Engineer: The site on this Streptomyces STAS domain-containing protein sets greasy strand and helix side chains beside charged ones. How does a nanobody satisfy both?

The target sequence is: MLQLIGRRDDLVIAALEGEVDFSTSERVRAAGELLLADCRCLVLDTASLTFIDSSGITALLTLWHRLHQQQGALVLAIPDAALRQRMRYLGLDNILCVTTTLHDALAQAQVLTTAPRPRLLQGEAGPT

The starting nanobody, numbered sequentially, is: QVQLQESGGGLVQAGGSLRLSCAASGRYLEYFALGWFRQAPGKEREFVATISPGDGRTYYTDSVKGRFTISRDNAKNTVYLQMNSLKPDDTAVYYCAAEFALGDPSIRASDYEYWGQGTQVTVSS

A model of the two together, with the target as the first chain:
Amino acid sequence: MLQLIGRRDDLVIAALEGEVDFSTSERVRAAGELLLADCRCLVLDTASLTFIDSSGITALLTLWHRLHQQQGALVLAIPDAALRQRMRYLGLDNILCVTTTLHDALAQAQVLTTAPRPRLLQGEAGPT
Amino acid sequence: QVQLQESGGGLVQAGGSLRLSCAASGRYLEYFALGWFRQAPGKEREFVATISPGDGRTYYTDSVKGRFTISRDNAKNTVYLQMNSLKPDDTAVYYCAAEFALGDPSIRASDYEYWGQGTQVTVSS
């Protein structure tokens, strides 16, 4: 299932957890669509993902397609080496941005969005 | 997923001190900046202080610099606001807040996803 972790500007970060298969993939897709309302980049942490099949992968590709239509990105943090290998075997690492850690996924999300930081935080003397 | 609970508010005389605590719970807390905002009656919620995840860098609004100190105990997942030399203008509801940090923490309340219930601080003359 999808669980919201956090939002910042047009970036959404969520956890993909448990089993994502024929019986759950539509709920994952629908929940992901709701998260995308004002989102250019979705980062998914898969650390708690225990199983995903072709139905689950199709749900993720549907979310990717939605983001791609609005010139956004889908980034997956996949700490499980076997799942990363499956993504490479299926050629999906050329379509989806895949990283090993959430830290790396967040770094990639910043590169892919190209949105500048708000000037108030960086150019204003107030927070120091 | 992140829950925040403030404590330590109360009534204090001008020039006095008060220490606020915010207990955080949830997953992924090591990626969150934790901070304090305040709202006086009839005013907008304003930034007070925040502390970065990871390196623990601190940021303050100008009106509290030198008087307030934010700190974070990662073992207890608790953030503190030590408030010294309190003034009547510091009277407000103080809110603990959390944002998923990318680089520097934000000073905008709209960037903070998770909020506590608030704790009242009243500074009498």

Analyst: Every structure and outcome here is computed, with no experimental confirmation. Initially, the binder's Y28, Y31, F32 and F100 cover a patch including target I5, I13, A15, L102 and L106. Binder R27 pairs with target E17, and binder E99 with target R8.

Engineer: Any binding penalty from S106R in the binder's CDR3?

Analyst: None; it's a predicted bonus, making this the incumbent. Serine only grazes target R8, whereas arginine lies against it despite their like charges. The pose shifts, adding hydrogen bonds from binder F100's backbone to target R8 and from binder Y114 to target L4's backbone. These may outweigh the repulsion.

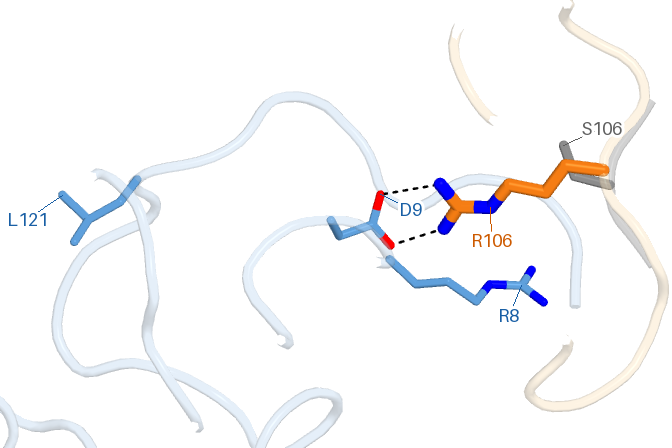
S106R is shown near target R8, D9 and L121, with the old side chain gray, the new orange and target residues blue. The close-ups each come from a single predicted structure, whose polar contacts are dashed; some don't hold up in repeat predictions, and the text doesn't count them.

Engineer: I'm tempted to drop R27Y, in CDR1. Would that mean missing a better binder?

Analyst: No, drop it; predicted binding declines sharply. Arginine forms a salt bridge with target E17 and a hydrogen bond with target S48. Tyrosine yields no reliable pose, plausibly because it lacks the positive charge.

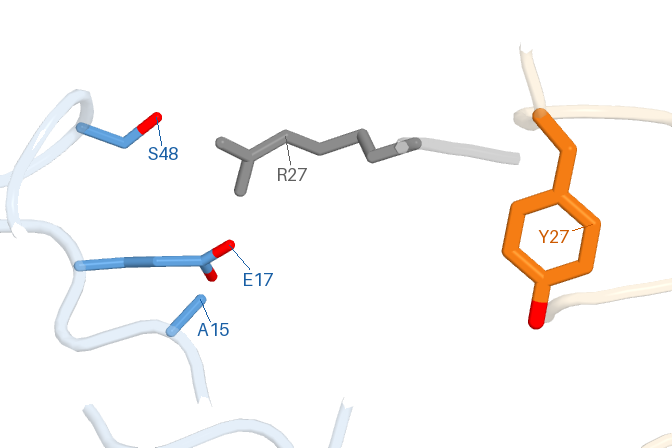
R27Y is overlaid on the earlier pose near target A15, E17 and S48.

Engineer: Predict the outcome of neighbouring Y28E on complex formation.

Analyst: It is predicted to be strongly disfavoured. Tyrosine rests against target I5, A15, D45 and L102 and hydrogen-bonds to D45. With glutamate, no convincing complex emerges; it would put negative charge beside an acid and greasy side chains.

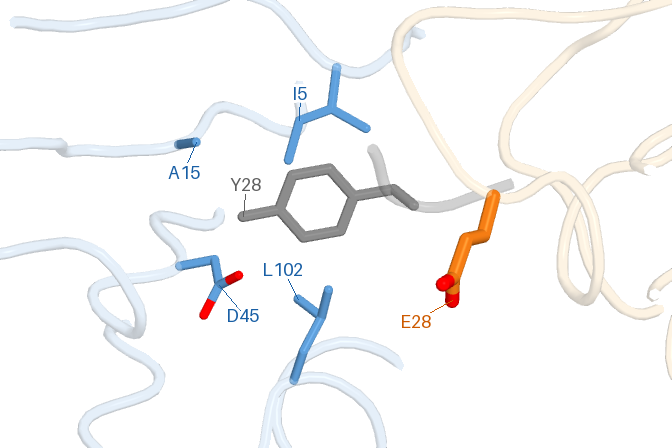
Y28E is overlaid on the earlier pose near target I5, A15, D45 and L102.

Engineer: Does binding survive R27N/F32D/A101T intact?

Analyst: No, it weakens greatly in the prediction, and placement becomes uncertain. The substitutions remove the arginine pairing with target E17, swap a ring touching target I5 for an acid, and enlarge a CDR3 residue that skims target R8. Their effects can't be separated.

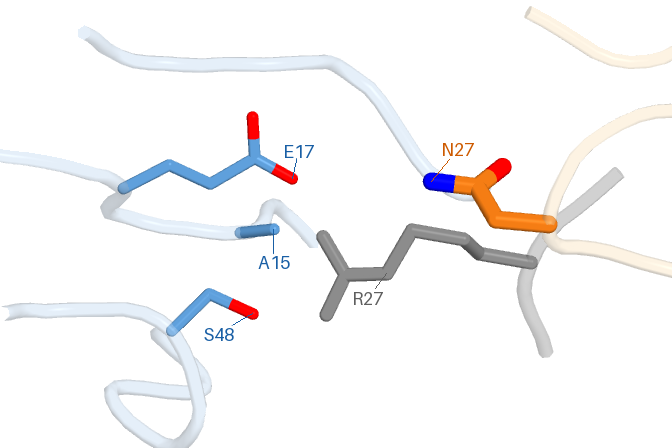
R27N is overlaid on the earlier pose near target A15, E17 and S48.

Engineer: Any binding penalty from S52A/R106S/I107S?

Analyst: None predicted, and no bonus either, so the incumbent stays. Binder position 52, in CDR2, makes no lasting contact either way. In a shifted pose, binder S106 leaves target R8 and brushes R119, while binder S107 and F47 meet target L121. These contacts with the target's tail may offset losing the arginine.

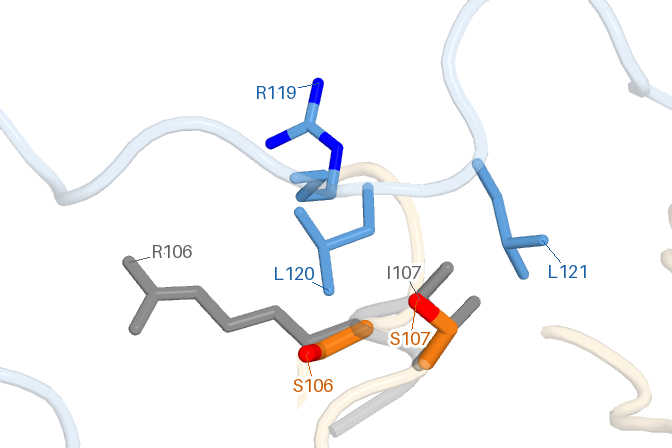
R106S/I107S is shown near target R119, L120 and L121, with the old binder overlaid on the new pose.

Engineer: Would dropping R27N/Y28K/R106K mean missing a better binder?

Analyst: No; predicted binding falls steeply, with no dependable pose. Lysine keeps the charge beside target R8, but the binder loses both its bridge to target E17 and its ring against target I5 and A15. I suspect those CDR1 losses, though neither is isolated here.

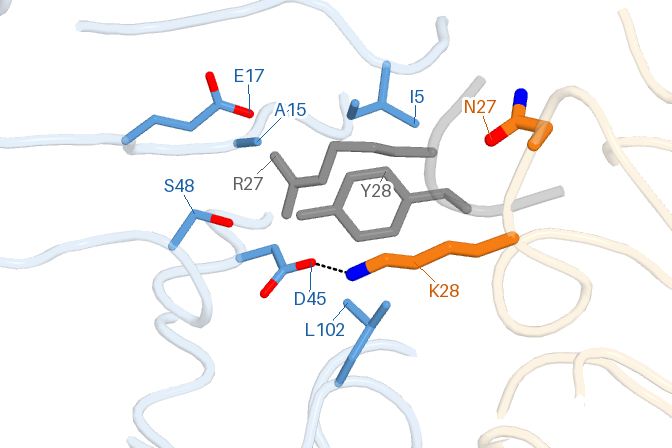
Y28K/R27N is shown near target I5, A15, E17, D45, S48 and L102.

Engineer: Predict the outcome of E113Q, in CDR3.

Analyst: Complex formation is predicted to be favoured, and this becomes the incumbent. Glutamate hardly reaches target G6 and R7, whereas glutamine hydrogen-bonds to R7's backbone, although binder Y114 loses its bond to target L4. A neutral side chain may sit more comfortably along this strand.

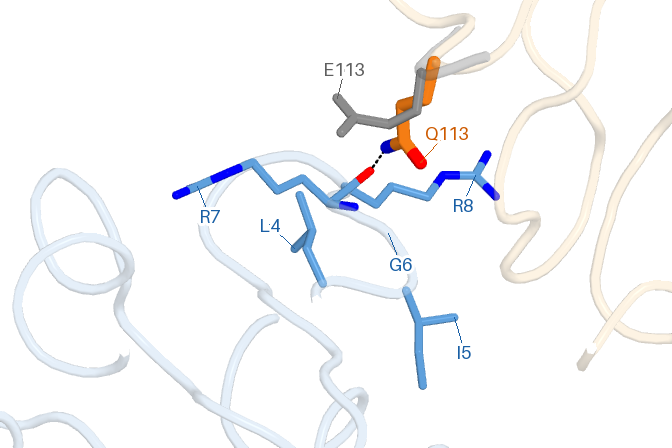
E113Q is shown beside target L4 through R8.

Engineer: Does binding survive E30M/I107S/A109E intact?

Analyst: Yes, and it is predicted to improve, so all three carry forward. Binder positions 30, in CDR1, and 109, in CDR3, make no persistent contact before or after, and S107 just brushes target L121 and P127. The pose moves, bringing binder Y59 onto target L121 but breaking binder L102's backbone bond to target R8. The contacts don't clearly explain the gain.

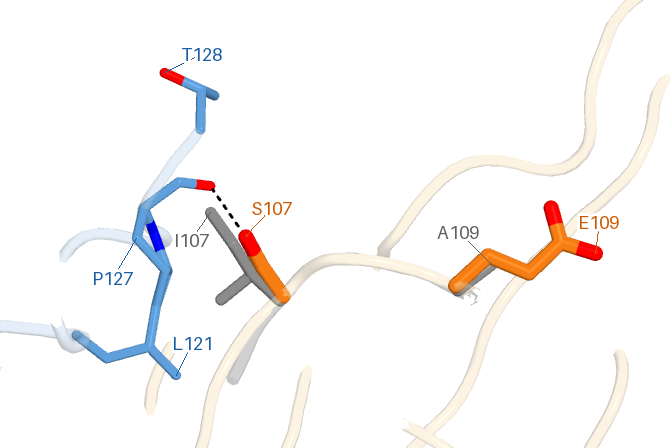
I107S/A109E is shown near target L121, P127 and T128, with the old binder overlaid on the new pose.

Engineer: Any binding penalty from F32L, in CDR1?

Analyst: Yes, a large predicted penalty. Phenylalanine touches target I5, while leucine holds no stable contact, and the pose shifts, bringing binder Y31 against target H103. Being hydrophobic is apparently insufficient; the ring's reach or flat shape seems to matter.

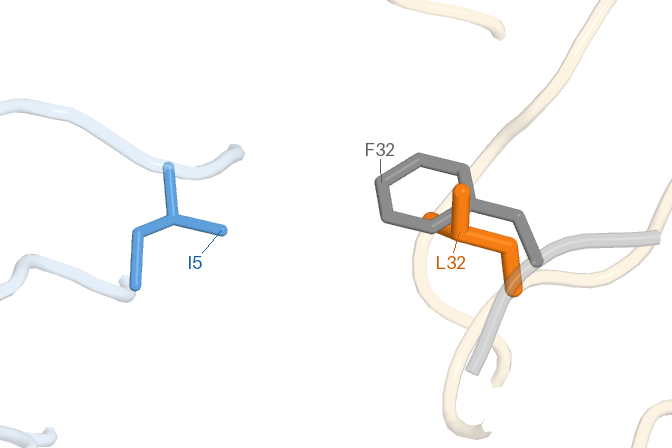
F32L is shown beside target I5.

Engineer: If I drop R106T, do I miss a better binder?

Analyst: No, predicted binding declines. In the incumbent, the arginine lies along target R8 and also forms a salt bridge with target D9. Threonine trades both for contact with target P118, which seems insufficient even with binder F100 regaining its backbone bond to R8.

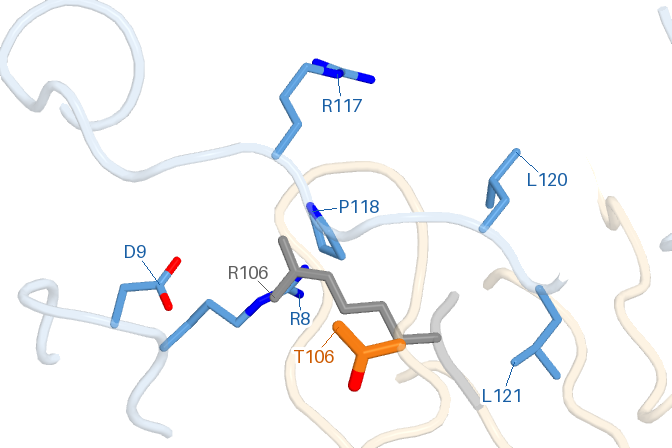
R106T is shown near target R8, D9, R117 and P118.

Engineer: What does Y28W do to complex formation?

Analyst: It is predicted to disfavour it strongly. Tryptophan keeps target I5 and A15 but loses L102 and the hydrogen bond to D45. The pose shifts, detaching binder F32 from target I5 and binder Q113 from target R7. Tyrosine's size and hydroxyl probably both suit this spot.

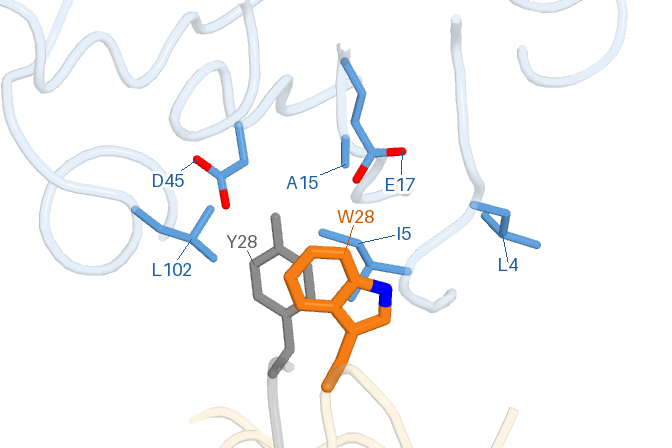
Y28W is shown near target I5, A15, D45 and L102.

Engineer: Does binding survive F32D/D104E/R106F intact?

Analyst: No, it is predicted to weaken drastically, with no trustworthy pose. The binder loses its ring against target I5 and its bridge to target D9. Its D104, which touches target L120 and bonds through its backbone to target R8, also lengthens. Any of these could contribute.

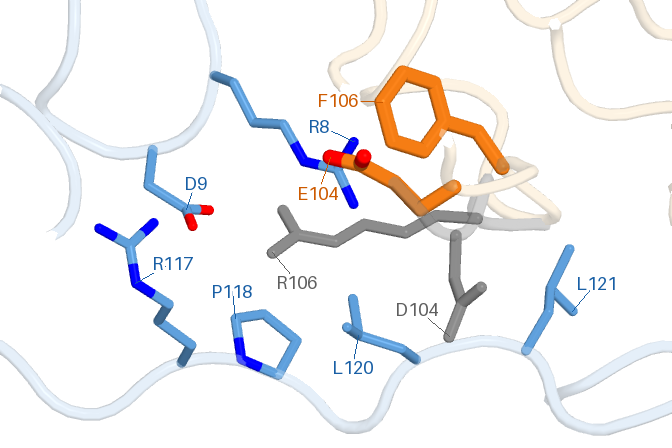
R106F/D104E is overlaid on the earlier pose near target R8, D9 and L120.

Engineer: Any binding penalty from R106S/S107I/Q113E?

Analyst: Yes, a heavy one is predicted. These reversions remove the bridge to target D9 and the bond to target R7's backbone. Binder I107 now meets target L120, and binder E99 and D104 engage target R119, apparently without compensating. R106S also appears in an earlier neutral round, so its cost may depend on context.

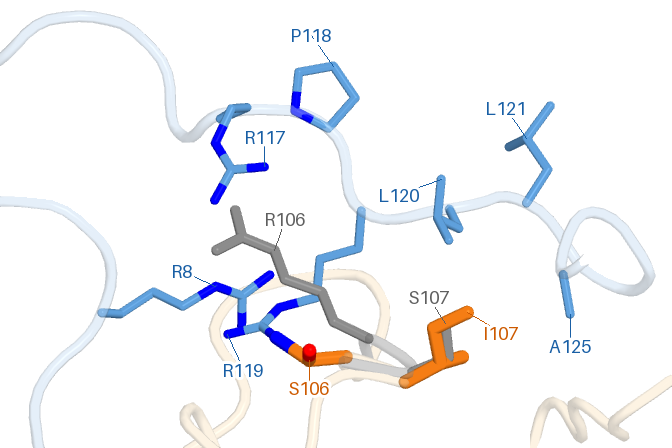
R106S/S107I is shown near target R8, R119, L120 and L121.

Engineer: Would skipping D104G, in CDR3, mean missing a better binder?

Analyst: No, predicted binding drops sharply, and no credible pose forms. Glycine could in principle keep the backbone bond to target R8, but it has no side chain to meet target L120, and its flexibility may loosen the loop.

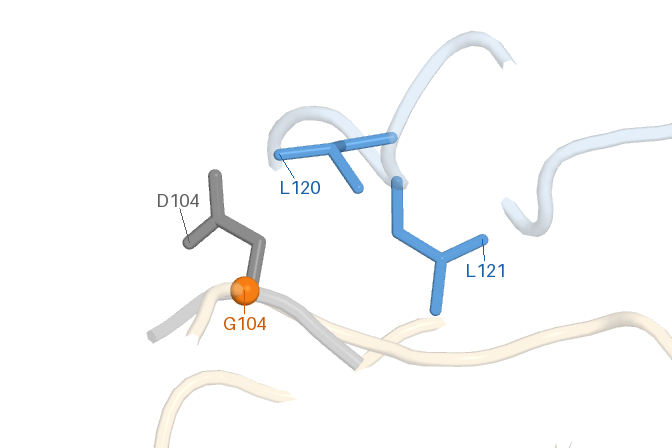
D104G is overlaid on the earlier pose near target L120 and L121.

Engineer: Predict the outcome of S52A/Y59K/Q113M.

Analyst: Complex formation is predicted to be favoured, giving a new incumbent. In CDR2, position 52 stays uninvolved and K59 gives up tyrosine's contacts with target L121, Q122 and G123. Methionine replaces the bond to target R7 with nonpolar contact along target L4 and G6. As the pose shifts, binder F100 and L102 both gain backbone bonds to target R8. No substitution earns the credit alone.

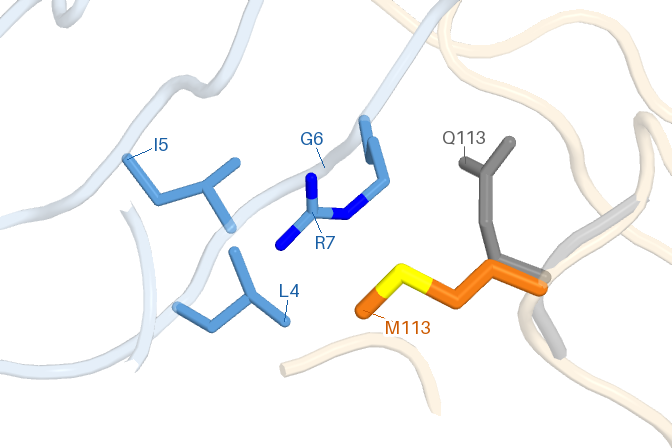
Q113M is shown beside target L4, I5, G6 and R7.

Engineer: Which design comes out best overall?

Analyst: That one, carrying E30M/S52A/Y59K/S106R/I107S/A109E/E113M. Its interface is confidently modelled, and its predicted binding is far better than at the start.

Its sequence is: QVQLQESGGGLVQAGGSLRLSCAASGRYLMYFALGWFRQAPGKEREFVATIAPGDGRTKYTDSVKGRFTISRDNAKNTVYLQMNSLKPDDTAVYYCAAEFALGDPRSRESDYMYWGQGTQVTVSS

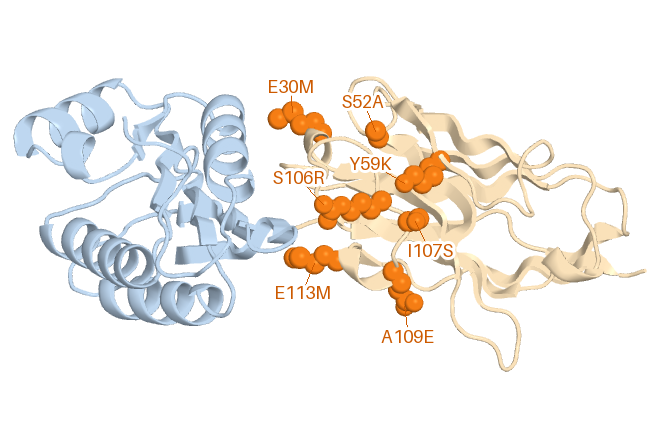
The final complex shows the target in pale blue, the binder in pale orange and side chains changed from the start as orange spheres.

Engineer: So what does this target want from a binder?

Analyst: The predictions favour an aromatic cover over its hydrophobic patch, edged by polar partners. In CDR1, that means R27 for target E17 and D45, Y28 for the patch and D45, and F32 for target I5. Binder Y31 and F100 complete the cover, though neither is varied.

In CDR3, they favour backbone bonds to target R8, aspartate at 104, arginine at 106 reaching target D9, and a neutral residue at 113 along the strand. They disfavour removing R27's charge, resizing or charging the rings at 28 and 32, and glycine at 104. Extra contacts with the target's tail bring no consistent predicted benefit.